Designing a minibinder against a Ruminococcus GTPase family protein

The site on this target, a GTPase family protein from Ruminococcus, mixes oily and aromatic side chains with acids and bases. A binder has to cover that patchwork while compensating for the water it strips from each polar group. All structures and changes in binding described here come from computation, not experiment.

Target sequence: MYENYRREDIENHIHKIGFHPLDVMVTGATGAGKSSTLNSFFDKVVAKVGEGVDPETMELSAYSLTDQMRFWDMPGLGDGIQRDVAHAKKITDLLLRTHHERFYFLDMAVIIVEAGTRDIGTTLNLMEHVLRGNLPADRILVALNQADFAMKGRHWDARHNCPDAVLKAYLEERADSLKRRIYESTGIRLCRPVYYSARYRYHIDKLYDLIIDHMPDSPRKISA

Starting binder, a helical protein of 82 residues: MEEIKREMIALYREAKAALKRGEVSEEEVEALERRFEEVWARFEERAEREGLPEGRYSLYIMIRFYFELLVDELRALVEARR

The predicted pose of the binder on its target:
Amino acid sequence: MYENYRREDIENHIHKIGFHPLDVMVTGATGAGKSSTLNSFFDKVVAKVGEGVDPETMELSAYSLTDQMRFWDMPGLGDGIQRDVAHAKKITDLLLRTHHERFYFLDMAVIIVEAGTRDIGTTLNLMEHVLRGNLPADRILVALNQADFAMKGRHWDARHNCPDAVLKAYLEERADSLKRRIYESTGIRLCRPVYYSARYRYHIDKLYDLIIDHMPDSPRKISA
Amino acid sequence: MEEIKREMIALYREAKAALKRGEVSEEEVEALERRFEEVWARFEERAEREGLPEGRYSLYIMIRFYFELLVDELRALVEARR
Repeated sequence: MYENYRREDIENHIHKIGFHPLDVMVTGATGAGKSSTLNSFFDKVVAKVGEGVDPETMELSAYSLTDQMRFWDMPGLGDGIQRDVAHAKKITDLLLRTHHERFYFLDMAVIIVEAGTRDIGTTLNLMEHVLRGNLPADRILVALNQADFAMKGRHWDARHNCPDAVLKAYLEERADSLKRRIYESTGIRLCRPVYYSARYRYHIDKLYDLIIDHMPDSPRKISA
Repeated sequence: MEEIKREMIALYREAKAALKRGEVSEEEVEALERRFEEVWARFEERAEREGLPEGRYSLYIMIRFYFELLVDELRALVEARR
């Protein structure tokens, strides 16, 4: 299903702006389903050869939507103060890493958050201490995983693979609340988060749409 | 260049195997790091000489990043066993 999902749109955009591959980091709290999101994205989409998927990167948890867009799984945060500081430092160093052609290597960040959690402290710390000042706000996206379990498994319609009206309203409010709370705490104004379920492959297309629709118009240049 | 990539991935696999076994000495961790730096130096020299495209160069940056994460875990394991 996702092997050629909007491939022409991605290729046209990359060709227009003149840089590729687009390198996207995927991050979030430990247990938010970061790796399961990437596996749900790419286990069916990872072409064996010839579609721009580099076989060597499959072992390193590197994923490609096309040969022009790559996703890099980052260490989770929320594992203890010392580990979080070490991981935050390595992620920050990577965000500042450059090609010897004088452009920053990473282009975007996607932050995975559990739809059912009310504690966004790890997300706020990431925004405040890792991303702010290192990655422009229009290159930061947030997505709410585990939409199926946001109300502890209640109100998920398994027959139709979607939330019922109660869960849908809850998820809509959670997306709006997350955007608002991030802005109130950090001043960072983000696009409205998409909610999805990696486990049930629900709204994976909406997550692709969020990423594709927000591909940057220019590379991240190093200040001259 | 493919041989250099295979060498880096082999070192990554070796570090990952050491972490999975739960046994590693400080000397083994240092040897892994030294061997990776030697391969990295060869990579940089060859990338400079042959002109590696940005998309290919960034792949090696990420290989190094993931290797360094494993080394951090191995060092934590060494410290925990003292």

Each variant carries mutations in the binder and is compared with the template, the best design up to that point.

1. Problem: Is binding to the target enhanced by E2R+Y12M? Solution: No, predicted binding is essentially unaltered. In the binder's first helix, position 2 makes no lasting contact as Glu or Arg. Met12 rests against target Leu60, whereas Tyr12 has no steady partner. Binder Arg6 also meets target Glu56, and binder Lys16 pairs with target Glu59. These extra contacts bring no clear benefit, so the starting design remains the template.

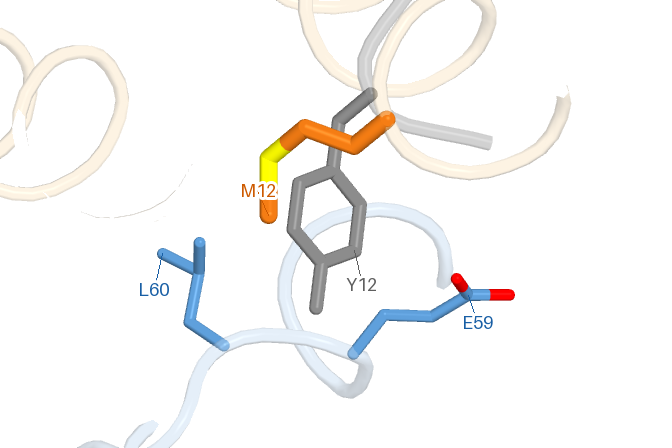
Y12M near target Glu59 and Leu60, with the old side chain gray, the new one orange and target residues blue. Throughout, dashed lines are the polar contacts of just the one model drawn; the text follows the consensus of the predictions, so the two can differ.

2. Problem: Does E54F+I61V weaken or strengthen the binder's grip? Solution: Neither, the modelled grip is essentially unchanged. In the binder's third helix, Phe54 keeps the contact of Glu54 with target His99 and adds target Phe105. Binder Ile61 only grazes target Leu94 and Arg97, while Val61 settles against that arginine. Both mutations appear tolerated, but neither is kept.

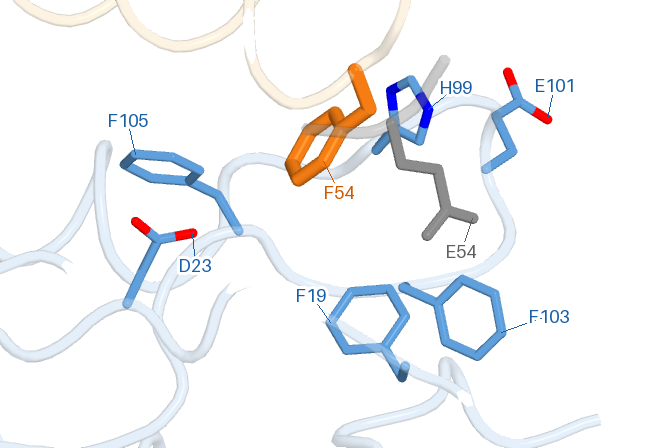
E54F among target Phe19, His99, Phe103 and Phe105.

3. Problem: What is the effect of E54S+L69E on binding? Solution: Negative, by prediction. Binder Glu54 lies against target His99, and binder Leu69 against target Pro75 and Lys90. The variant cannot be placed reliably, so its contacts are unknown. A carboxylate may be a poor substitute for leucine beside a proline ring, though the serine could also contribute. The template stands.

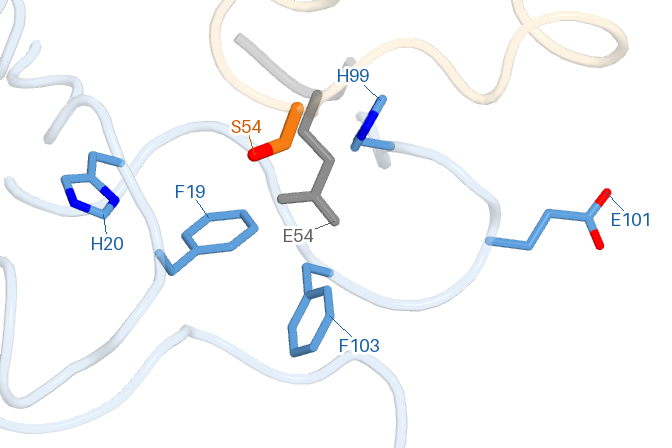
E54S with target Phe19, His20 and His99.

4. Problem: Does Y12Q+F65A bind more tightly than the template? Solution: No, computed binding is far weaker. Binder Phe65 nestles among target Met74, Pro75, Lys90 and Leu94, while binder Tyr12 has no steady contact in this template. No dependable pose emerges for the variant, which is dropped. Alanine probably leaves a largely nonpolar hollow unfilled, although neither mutation is tested alone.

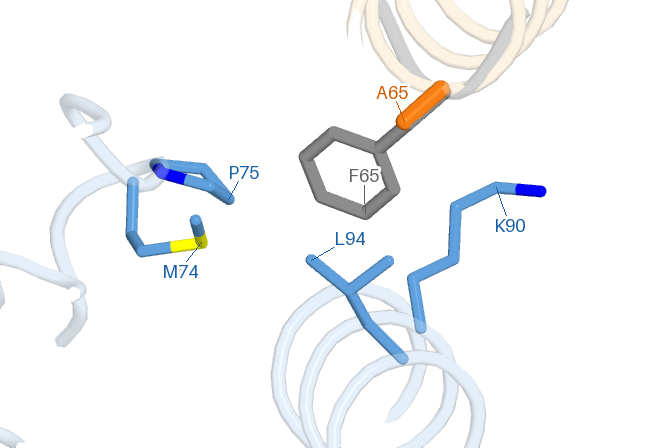
F65A overlaid on the template, with target Met74, Pro75, Lys90 and Leu94.

5. Problem: Is binding enhanced by E54Y+L59F+M62F? Solution: Yes, it is predicted to be enhanced. Where binder Glu54 touches only target His99, Tyr54 also reaches target Phe19, His20 and Phe105, and hydrogen bonds to the Phe105 backbone. Binder Leu59 merely brushes target Arg70 and Trp72, whereas Phe59 lies against target Thr57 and Trp72. Binder Phe62 retains the contacts of Met62 with target Trp72 and Leu94, trading target Phe105 for Asp23 and Leu106. The binder shifts, bringing its Tyr57 to target His99 and its Tyr12 against target Glu59, with a hydrogen bond to that residue's backbone. Broad rings plausibly suit this aromatic surface, but no single mutation can be credited. All three enter the template.

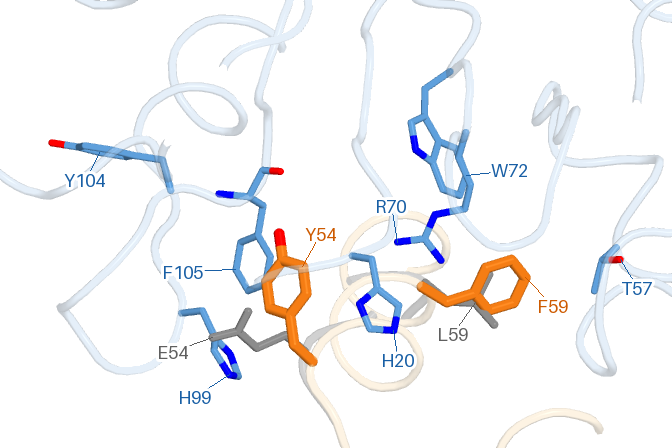
E54Y and L59F with target His20, Thr57, Trp72, His99 and Phe105.

6. Problem: Does R56W+I61F weaken or strengthen the grip? Solution: It weakens the predicted grip greatly. Binder Arg56 skims target Glu51, and Trp56 finds no steady partner. Binder Phe61 touches target Arg97 and Phe105, just as Ile61 does. Binder Arg64 no longer sits near the like charge of target Arg97, which should if anything help. The contacts do not explain this loss, and the template is retained.

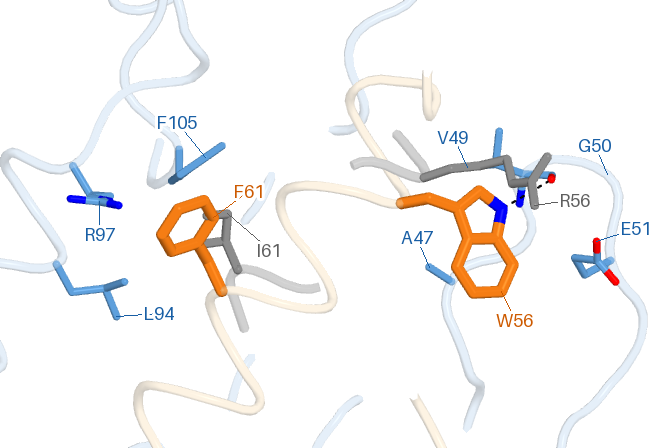
I61F and R56W with target Glu51, Leu94, Arg97 and Phe105.

7. Problem: What effect does Y12Q+F62R have on binding? Solution: A strongly negative one, as computed. Binder Tyr12 lies on target Glu59 and Leu60 and bonds to the Glu59 backbone, while binder Phe62 sits among target Asp23, Trp72, Leu94 and Leu106. The variant has no trustworthy placement and is discarded. Burying arginine in these mostly oily surroundings is probably costly despite the nearby acid, and losing the tyrosine may add to the cost.

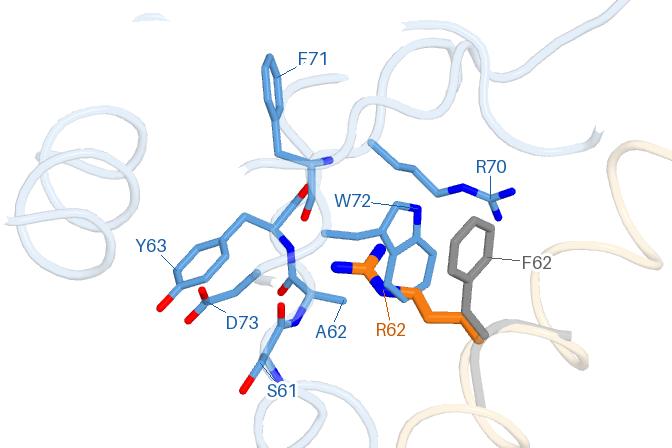
F62R overlaid on the template, with target Arg70, Trp72 and Asp73.

8. Problem: Does I61Y+Y66L bind more tightly than the template? Solution: No, binding is expected to be far weaker. Binder Ile61 contacts target Arg97 and Phe105. Binder Tyr66 covers target Leu60, Ser61 and Trp72 and hydrogen bonds to the backbone of target Asp73. The variant's pose is uncertain, but leucine has no hydroxyl for that bond, and a ring may fit poorly at position 61, as variant 6 also suggests. Neither mutation is kept.

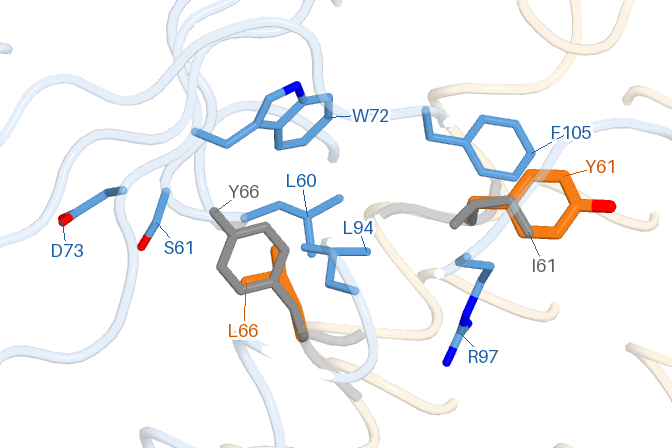
Y66L and I61Y overlaid on the template, with target Leu60, Trp72, Asp73, Arg97 and Phe105.

9. Problem: Is binding enhanced by S58E+F62W+F65I? Solution: No, modelled binding is greatly diminished. Binder Ser58 hydrogen bonds to target Arg70 and touches target Phe105, whereas Glu58 has no steady contact. The binder adopts a different pose, abandoning the patch around target Leu94 that its Phe62 and Phe65 occupy. Its Trp62 now meets target Ala169 and Glu173, and its Ile65 meets target Val166 and Tyr170. Reshaping these central side chains together probably spoils the original fit, and the template stays.

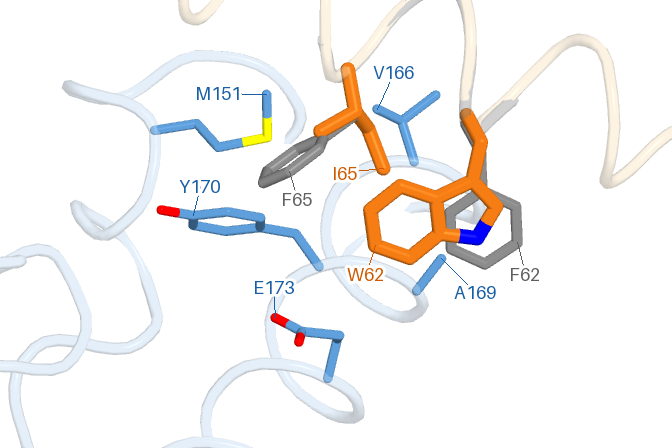
F65I and F62W with target Val166, Ala169, Tyr170 and Glu173, the template overlaid on the variant.

10. Problem: Does G55T+Y66L weaken or strengthen the grip? Solution: It weakens it, by prediction. Binder Thr55 preserves the backbone hydrogen bond from Gly55 to target Arg70 and adds contact with target Pro21. Binder Leu66 touches target Leu60 and Pro75, but lacks the tyrosine's hold on target Ser61, Trp72 and the Asp73 backbone. Binder Phe62 gains target Met74, while binder Tyr12 loses its bond to target Glu59. The added packing seems not to repay the lost hydrogen bonds, though Y66L is never tested alone. The variant is set aside.

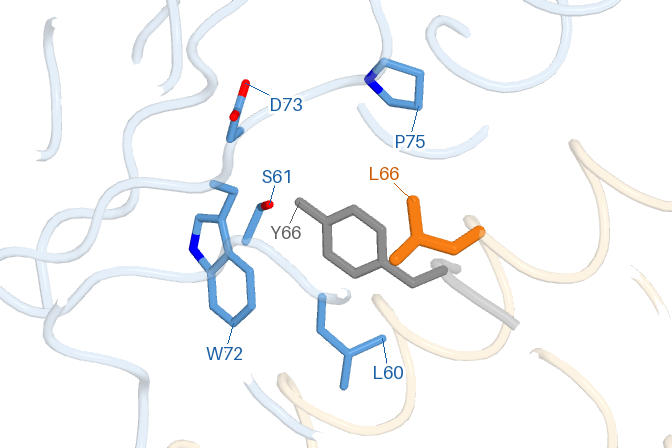
Y66L with target Leu60, Ser61, Trp72, Asp73 and Pro75.

11. Problem: What is the effect of L69I+D72L? Solution: Positive, for predicted binding. Binder Ile69 keeps the leucine's contacts with target Pro75 and Lys90. Binder Asp72 forms a salt bridge with that lysine, while Leu72 lies against both it and target Ala86. An exposed salt bridge competes with water, so covering alanine and the lysine's hydrocarbon stem may be worth more. Both mutations join the template, their separate shares unknown.

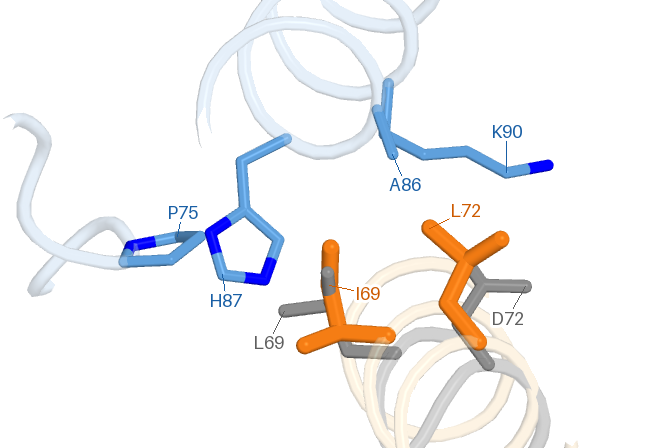
L69I and D72L with target Pro75, Ala86, His87 and Lys90.

12. Problem: Does R13H+W40E+I69Y bind more tightly than the template? Solution: No, computed binding is much weaker. Binder Arg13 forms a salt bridge with target Glu59, Trp40 in the binder's second helix grazes target Arg97, and binder Ile69 meets target Pro75 and Lys90. With no reliable pose, the cause is open: histidine may lose the charge pair, tyrosine may crowd its neighbours, or glutamate may unsettle the binder's fold. None is carried forward.

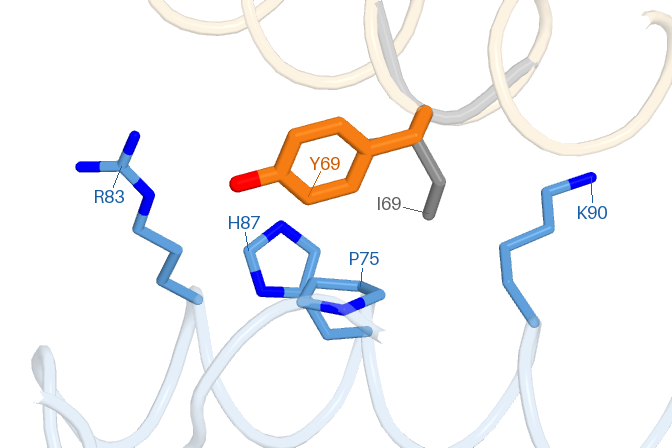
I69Y overlaid on the template, with target Pro75, Arg83, His87 and Lys90.

13. Problem: Is binding enhanced by E68Q+E73L? Solution: No, it is predicted to fall sharply. Binder Glu68 pairs with target Lys90, while binder Glu73 pairs with target Arg83 and hydrogen bonds to target His87. The variant removes both charges and finds no convincing pose. This basic target helix probably needs acidic partners, even though the acid at binder position 72 proves dispensable. The template is unchanged.

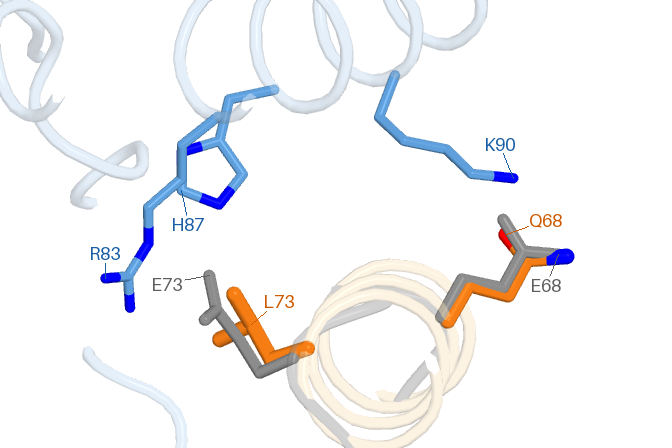
E73L and E68Q overlaid on the template, with target Arg83, His87 and Lys90.

14. Problem: Does K5Y+Y12E weaken or strengthen the grip? Solution: It weakens the modelled grip severely. Binder Lys5 forms a salt bridge with target Asp54, and binder Tyr12 leans on target Leu60. The new contacts cannot be assigned with confidence. Both mutations make the binder's first helix more negative opposite an acidic stretch of the target, so repulsion is a plausible cause. Neither is adopted.

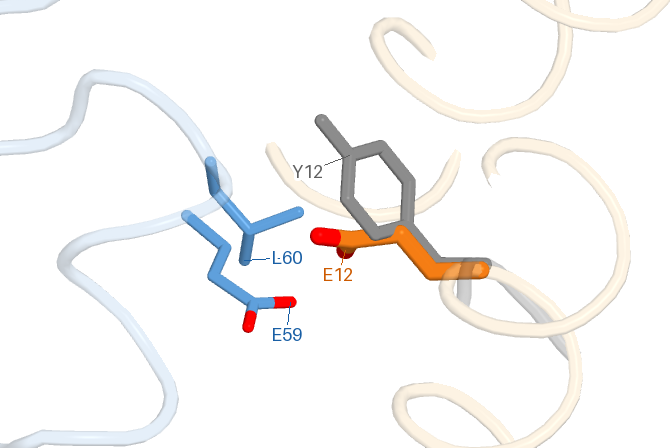
Y12E overlaid on the template, with target Glu59 and Leu60.

15. Problem: What effect does R64E+E73D have on binding? Solution: A positive one, by prediction. Binder Arg64 holds a like charge near target Arg97, whereas Glu64 forms a salt bridge with it. The shorter binder Asp73 keeps the glutamate's salt bridge to target Arg83 and hydrogen bond to target His87, and binder Ile63 gains contact with target Leu60. Turning repulsion into attraction is a plausible explanation, though the mutations are not separated. Both are kept.

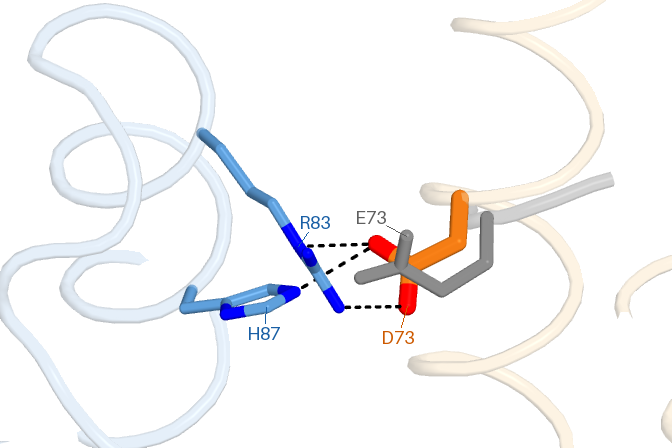
E73D with target Arg83 and His87.

The best design is variant 15, which carries E54Y+L59F+M62F+R64E+L69I+D72L+E73D and is predicted to bind far better than the start, with a confidently modelled interface.

Final sequence: MEEIKREMIALYREAKAALKRGEVSEEEVEALERRFEEVWARFEERAEREGLPYGRYSFYIFIEFYFEILVLDLRALVEARR

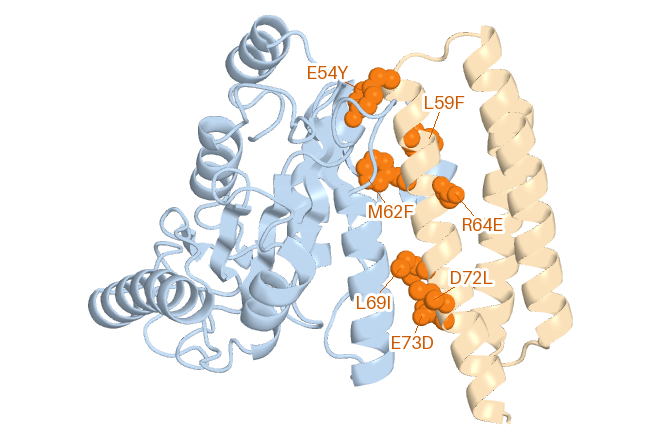
The final complex, with the target pale blue, the binder pale orange and side chains that differ from the start as orange spheres.

The predictions favor a binder whose third helix presents an aromatic core: Tyr54 by target His99 and Phe105, Phe59 and Phe62 around target Trp72, Phe65 by target Met74 and Leu94, and Tyr66 bonding to the backbone of target Asp73. Around this core, the preferred binder keeps small Gly55 and Ser58 at target Arg70, and aliphatic side chains at positions 61, 69 and 72.

They also favor matched charges, with binder acids at 64, 68 and 73 facing target Arg97, Lys90 and Arg83, and binder Lys5 and Arg13 facing target Asp54 and Glu59. Although the mutations are only tested in groups, the predictions argue against rings at binder positions 61 and 69, charge at 62 or 69, a smaller side chain at 65, leucine at 66, glutamine or glutamate at 12, and removing the acids at 68 and 73 together.